# Nanobody replacements against an ABM domain-containing protein

A helical threonine stands out on this ABM domain-containing protein from Alphaproteobacteria, because both CDR1 and CDR2 of the starting nanobody converge on it. All structures here are models, and every effect on binding is computed from them rather than measured.

Target: MTTGSKAEVHVVAVLKARPGKGAALLEALEAIIPAVRREDGCIRYELTVDRADADRAVMLEVWRDEAALGRHETAAPFVSLAACFDELLAEPVALLKLQHRM

Starting nanobody: QVQLQESGGGLVQAGGSLRLSCTTSGRTSLINVFSWFRQAPGEEREFVGAILAEDGRKDYADSVKGRFTISRDNAKNTFYLQMNSLKTEDTAVYYCAAIVFDYEDVITISIYWGQGTQVTVSS

Co-folded model of the target and the binder:
């Protein structure tokens, strides 16, 4: 499907919901996934949930290059999701931008 | 640790123009995205547009494309929303927002909001 390359940016984003907001956070994340997956340069955009903590969602992402990630960061799906962070999240999103090795 | 304040709202007739300003202060070098939202009575807050701090790339909601333009004045720590060809359905409280990436350890992403400015478009 996709091939790894040195230009690709792998992303792990951790979103921790406020108490009682776990289902709302998952709904908000699920709502944007189809639109994000259609963005140019989106190779992978997958929602996972911590097996030990239903309030901890983790996005697993792969972007073709830094430019594709930048376009995502200003696109309506992500910016609209970010507008909900104060209501939904217990803490700021924690994110790692990763380089593929093997 | 970013503060935002909107100005420039008011009453304007349909077909008219209005420019909103958003002055930013605090750790403004961490702002990755500058954005405008709006909220009409009884509606959810709606994305209007955004500009990327790094290279100035812009994106807009379909409902405002071709009529609204976002711009920045880096020397004044201010970004703007130029609204042309206004329609009555553009009536809303307009909010500016800053999405901040903090790179201290793990990258963290937060959003900061202004208090809002009313725009009313009369027919």
């Amino acid at each position: 499907m996709t091939t790894g390359s040195k230009a690709e940016v792998h992303v792990v984003a951790v979103l921790k919901a406020r108490p009682g907001k776990g289902a709302a956070l998952l709904e908000a994340l699920e709502a944007i996934i189809p639109a994000v997956r259609r963005e140019d340069g989106c190779i992978r955009y997958e929602l996972t949930v911590d097996r030990a903590d239903a309030d901890r969602a983790v996005m697993l992402e792969v972007w073709r290059d830094e430019a594709a990630l930048g376009r995502h960061e200003t696109a309506a799906p992500f910016v609209s999701l970010a507008a909900c962070f104060d209501e939904l999240l217990a803490e700021p999103v924690a994110l790692l931008k990763l380089q593929h090795r093997m | 640790q970013v503060q935002l304040q909107e100005s420039g709202g008011g009453l304007v007739q349909a077909g008219g123009s209005l420019r909103l300003s958003c002055t930013t202060s605090g750790r403004t070098s961490l702002i990755n995205v500058f954005s405008w939202f709006r909220q009409a009575p009884g509606e959810e807050r709606e994305f209007v547009g955004a500009i990327l701090a790094e290279d100035g790339r812009k994106d807009y909601a379909d409902s405002v494309k071709g009529r609204f333009t976002i711009s920045r004045d880096n020397a004044k720590n201010t970004f703007y929303l130029q609204m042309n060809s206004l329609k009555t359905e553009d009536t809303a409280v307009y909010y500016c927002a800053a999405i901040v990436f903090d790179y201290e350890d793990v990258i963290t992403i937060s959003i900061y909001w202004g208090q809002g400015t009313q725009v009313t478009v009369s027919s």

Numbering is sequential along each chain. Residues numbered 70 to 97 below are the target's, and all others are the binder's.

That threonine, T74, meets binder V33, L52 and R57, while N32 hydrogen-bonds to neighbouring E73. Binder F37, F47, I99, I111 and W113 cover a largely nonpolar helical face from A76 to A83. In CDR3, I107 and I109 pair backbone to backbone with a target strand at L95 and V93. This design is the current lead at the outset.

## Step 1: N32V

Valine replaces the CDR1 asparagine that hydrogen-bonds to target E73. The predicted effect is roughly affinity-neutral, and the current lead stays. V32 only grazes E73 and has no polar side-chain group, so the asparagine's bond probably contributes little.

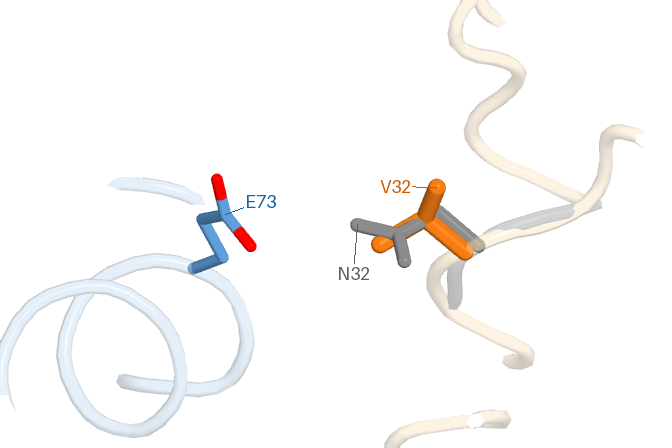
N32V beside target E73, with the old side chain in gray, the new one in orange and the target in blue. Only one of the repeated predictions is pictured each time, with dashes for its possible hydrogen bonds; a bond that most other predictions lack is treated as absent in the text.

## Step 2: S35R

S35 in CDR1, in marginal contact with target V79, becomes arginine. The replacement seems to diminish predicted affinity greatly and is dropped. The model finds no reliable placement for the nanobody. A long, charged side chain may simply not fit against the nonpolar helical face.

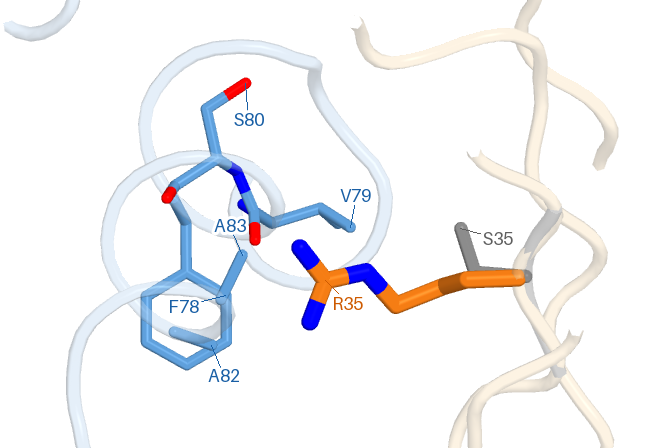
S35R laid onto the earlier design's pose, with target F78, V79, S80, A82 and A83.

## Step 3: I111W

Tryptophan replaces I111, the CDR3 residue resting against target A82. The binder is expected to bind much worse, and isoleucine stays. The modelled complex is too uncertain to assign contacts. Alanine lets a partner approach a helix closely, so an indole here plausibly holds the surfaces apart.

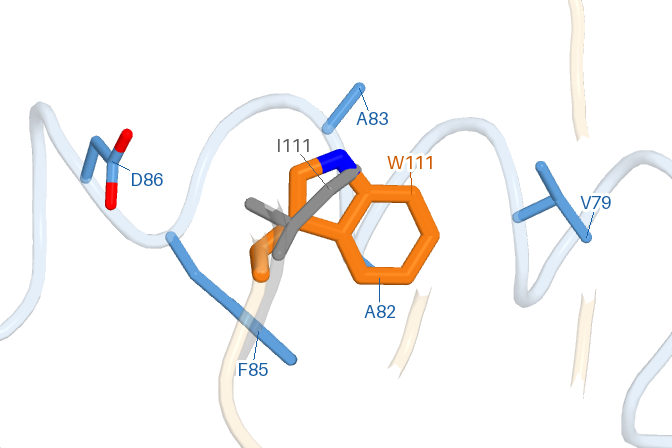
I111W with target V79, A82, A83, F85 and D86.

## Step 4: I51V, L52V and I109G

In CDR2, I51 skims target T74 and L52 sits against it. In CDR3, I109 contacts F78 and V93 and pairs with the V93 backbone. With all three shortened, predicted binding is sharply diminished, and none is kept.

No dependable binding geometry emerges. Glycine removes a hydrophobic side chain and makes a paired strand more flexible, which makes I109G a reasonable suspect, but the step does not separate it from the valines.

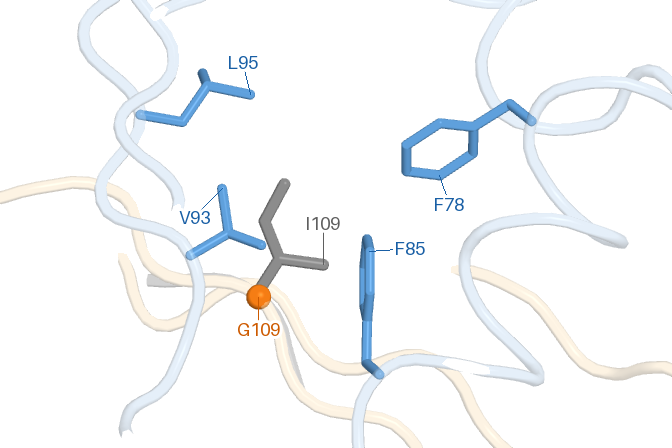
I109G with target F78, F85, V93 and L95.

## Step 5: N32R, D59L and I107W

N32 bonds to target E73, and D59 in CDR2 lies at the fringe of T74, A75 and A76. I107 pairs with the L95 backbone and lies against L95 and K97. Modelling the three replacements suggests poorer binding, so the current lead is unchanged.

R32 holds no lasting contact, L59 settles against A75 and A76, and W107 keeps the isoleucine's partners. Elsewhere, binder T108 gains P92, while F37 loses S80 and V106 loses L96. The losses may outweigh the added packing, though no single replacement can be blamed.

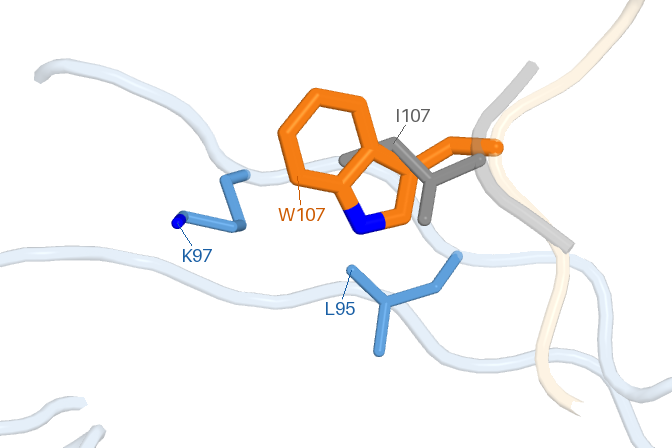
I107W with target L95 and K97.

## Step 6: N32H

Histidine replaces the asparagine bonded to target E73. Against the current lead, predicted binding is far stronger, and N32H is carried forward.

H32 keeps the hydrogen bond and also packs against E73. Valine, which gives up the bond, changes little, and arginine makes no stable contact in its mixed variant. The likely advantage is therefore a compact ring that supplies a polar group and a contact surface together.

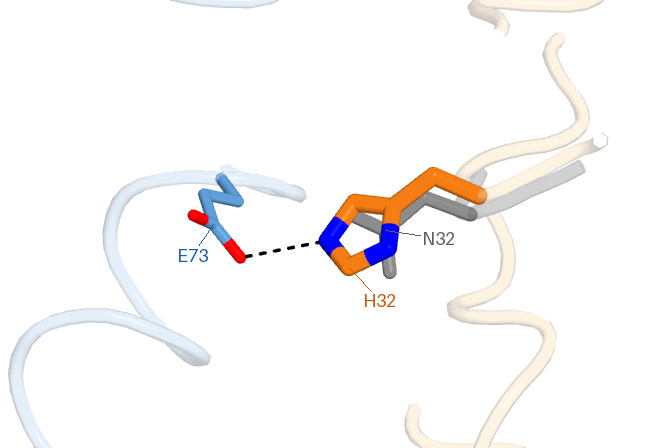
N32H with target E73.

## Step 7: T108L

T108 lies between the strand-pairing residues of CDR3 and only brushes target P92 and V93. Its replacement by leucine is predicted to be affinity-enhancing and joins the current lead.

L108 rests on target A94, and binder L52 picks up G70. Side chains alternate sides along a strand, so a longer nonpolar residue here probably adds coverage on the face opposite I107 and I109.

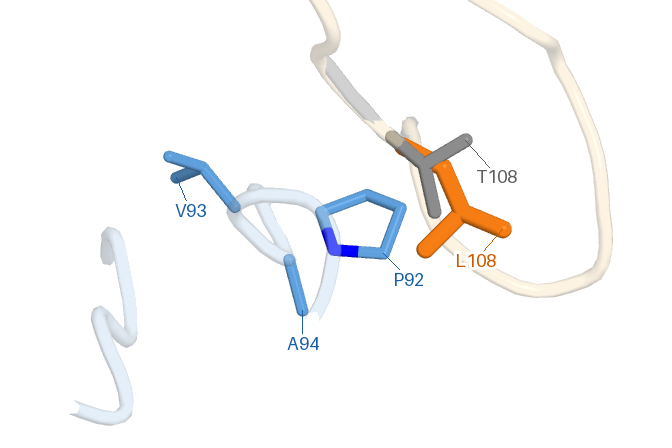
T108L with target P92, V93 and A94.

## Step 8: I107L

I107, which bonds to the backbone of target L95 and touches both L95 and K97, becomes its isomer leucine. This appears to diminish computed affinity, and isoleucine is retained.

L107 keeps its interactions with L95 but loses K97. Binder I109 also loses its packing against V93, although F101 gains E73. Isoleucine branches at the beta carbon, which favors an extended backbone and may help seat this stretch along the target strand. The tryptophan in step 5 also lacks that branch.

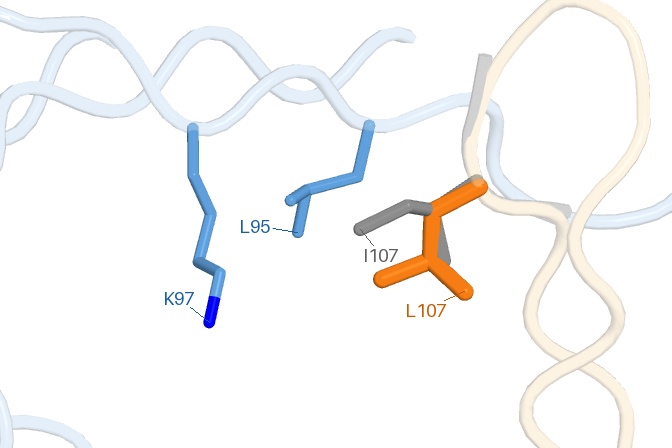
I107L with target L95 and K97.

## Step 9: I109F

In the current lead, I109 pairs with the backbone of target V93 and nestles against V93 and L95. Phenylalanine here is expected to make the nanobody bind worse, and it is not adopted.

F109 preserves those interactions and reaches F78 and F85 as well. However, binder I99 shifts from V79 to F78, and V33 loses T74. The ring seems to gain its contacts by disturbing the fit elsewhere, so a residue that touches more of the target need not improve the whole interface.

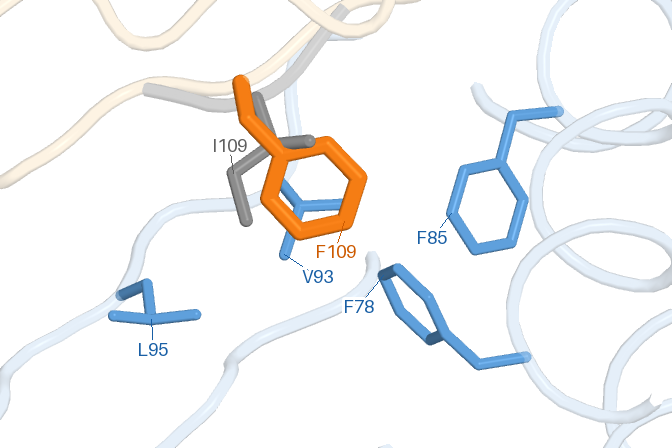
I109F with target F78, F85, V93 and L95.

## Step 10: L52I

L52 in CDR2, lying against target G70 and T74, becomes isoleucine. In this mutant, modelled binding is greatly diminished, and leucine stays.

I52 keeps T74 but loses G70, which binder R57 now touches. Branching closer to the backbone may suit this spot poorly, but such small contact changes do not explain the size of the drop.

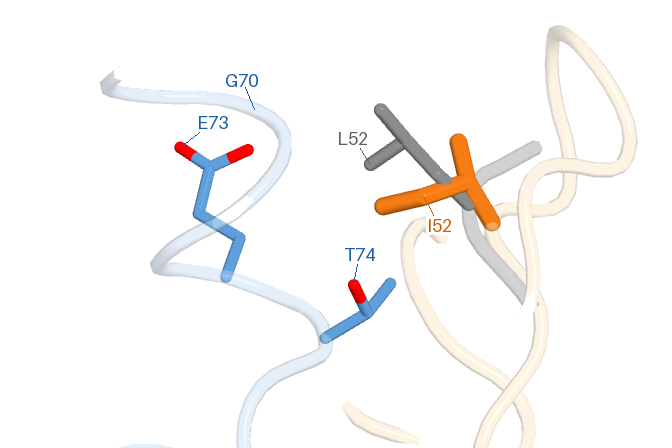
L52I with target G70, E73 and T74.

## Step 11: V33H, V106Y and I109R

Three aliphatic residues change: V33 against target E73 and T74, V106 against A94 and L96, and strand-paired I109 against V93 and L95. The calculation suggests far poorer binding, and the set is discarded.

The nanobody has no trustworthy position on the target. Burying arginine's charge among nonpolar residues could be costly, as could the added bulk at 33 and 106, and these effects cannot be told apart.

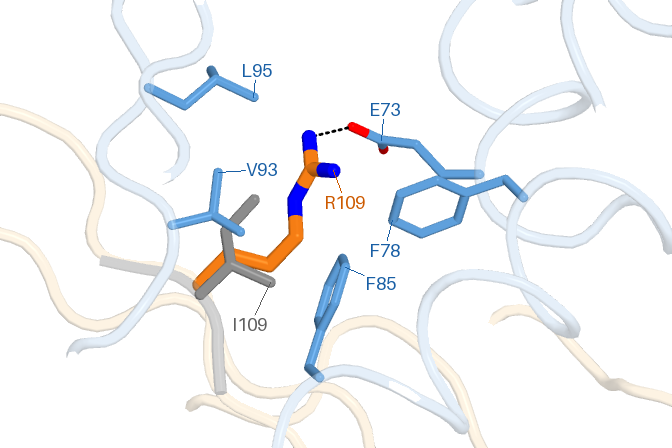
I109R with target E73, F78, F85, V93 and L95.

## Step 12: D105L, L108D and S110A

Within CDR3, D105 grazes target L96, L108 rests on A94, and S110 just reaches P92. Compared with the current lead, the triple replacement is predicted to bind far more weakly and is set aside.

L105 and A110 remain peripheral, while D108 touches P92 instead of A94. Trading leucine's nonpolar contact for a charge is a plausible cause, consistent with step 7, but the other replacements may contribute.

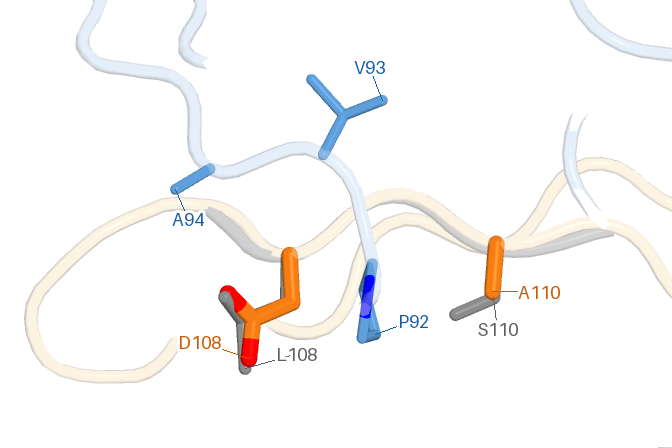
L108D and S110A with target P92, V93 and A94.

## Step 13: F34M, K58A and D102E

One residue changes in each CDR, and none of the three has a persistent target contact. Together the replacements are predicted to enhance affinity, and all enter the current lead.

The new side chains also stay off the target. Nearby, binder R57 gains a hydrogen bond to the G70 backbone and D59 gains one to T74, while L52 loses G70. The benefit is probably indirect, perhaps through the positioning of CDR2, and cannot be assigned to one replacement. It also suggests that losing the L52 contact with G70 is not enough to account for step 10.

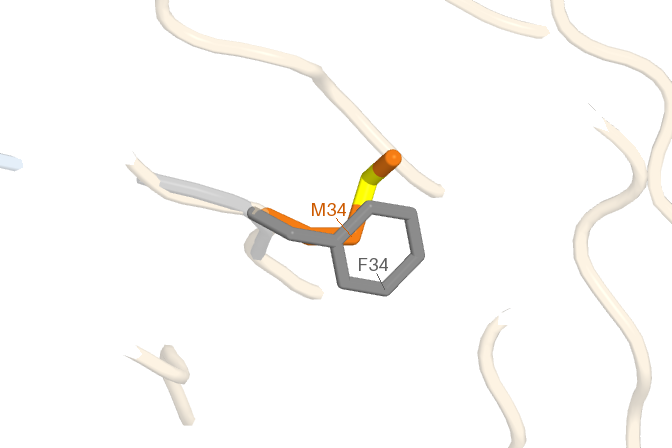
F34M, with no target residue close enough to be drawn.

## Step 14: D59Y

Tyrosine replaces D59, which now touches target T74 and hydrogen-bonds to it. Modelled affinity seems to fall steeply, so aspartate remains.

Y59 still touches T74 but forms no bond. Binder R57 loses its bonds to G70 and T74 and its contact with R71, while F101 gains E73. The small carboxylate may both engage T74 and help orient the arginine, so that replacing it unsettles the whole polar cluster. Leucine, tried in step 5, could fill neither role.

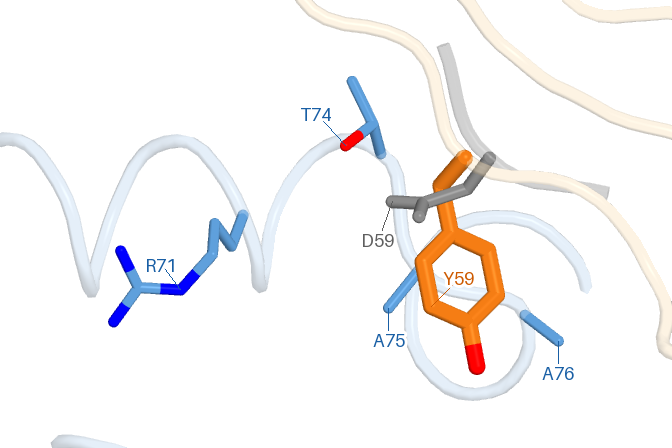
D59Y with target R71, T74, A75 and A76.

## Step 15: I51F

I51 in CDR2, with only a glancing contact to target T74, becomes phenylalanine. The nanobody is expected to bind about as well as before, and the current lead stands. F51 is just as peripheral, which probably explains why the extra bulk matters little.

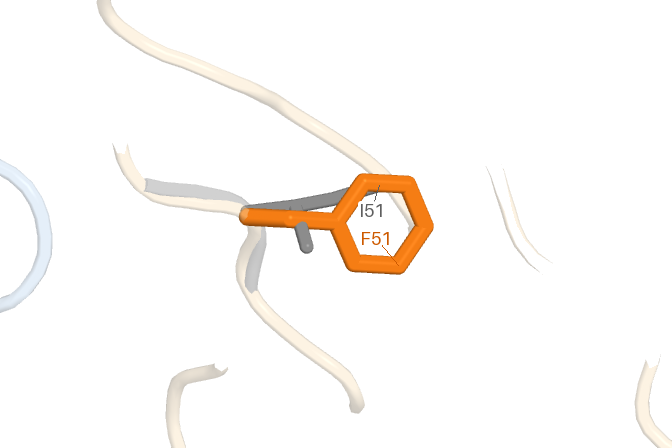
I51F, with no target residue near enough to be shown.

## Step 16: S110Y

Tyrosine replaces S110, at the edge of target P92. Predicted binding is essentially preserved, and the replacement is not carried forward. Y110 does lie against P92, a common arrangement for an aromatic ring and a proline, but the contact may be too exposed to add much.

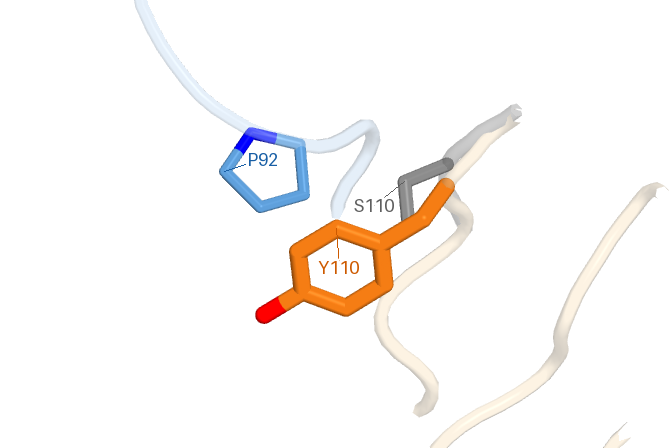
S110Y with target P92.

## The design with N32H, F34M, K58A, D102E and T108L

The best design overall is the one from step 13. Its modelled interface is confident, and it is predicted to bind far better than the starting nanobody.

Final nanobody: QVQLQESGGGLVQAGGSLRLSCTTSGRTSLIHVMSWFRQAPGEEREFVGAILAEDGRADYADSVKGRFTISRDNAKNTFYLQMNSLKTEDTAVYYCAAIVFEYEDVILISIYWGQGTQVTVSS

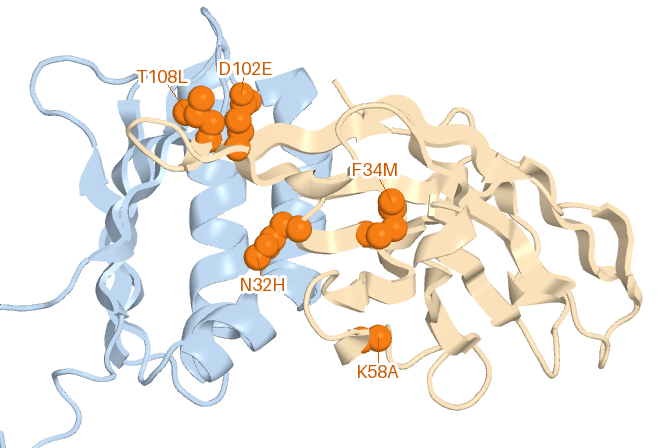
The whole final complex, with the target in pale blue, the binder in pale orange and the side chains that differ from the start as orange spheres.

## What this target wants from a binder

Around target G70 to T74, the predictions favor a closely fitted set of polar groups: histidine at binder 32 against E73, and R57 with D59 hydrogen-bonding to T74. V33 and L52 supply the adjoining nonpolar contact, with leucine strongly preferred to isoleucine at 52. M34, A58 and E102 are supported only as a group.

Along target V93 to K97, they favor a CDR3 that pairs through its backbone and carries aliphatic side chains, with isoleucine at 107 and 109 and leucine at 108. The helical face from A76 to A83 stays covered by binder F37, F47, I99, I111 and W113.

The predictions argue against arginine at 35, tryptophan at 111, phenylalanine at 109, leucine at 107 and tyrosine at 59. Charge at 108 or 109 and glycine at 109 also look unfavorable, though only mixed variants test them. The peripheral positions 51 and 110 accept aromatic rings without a predicted gain.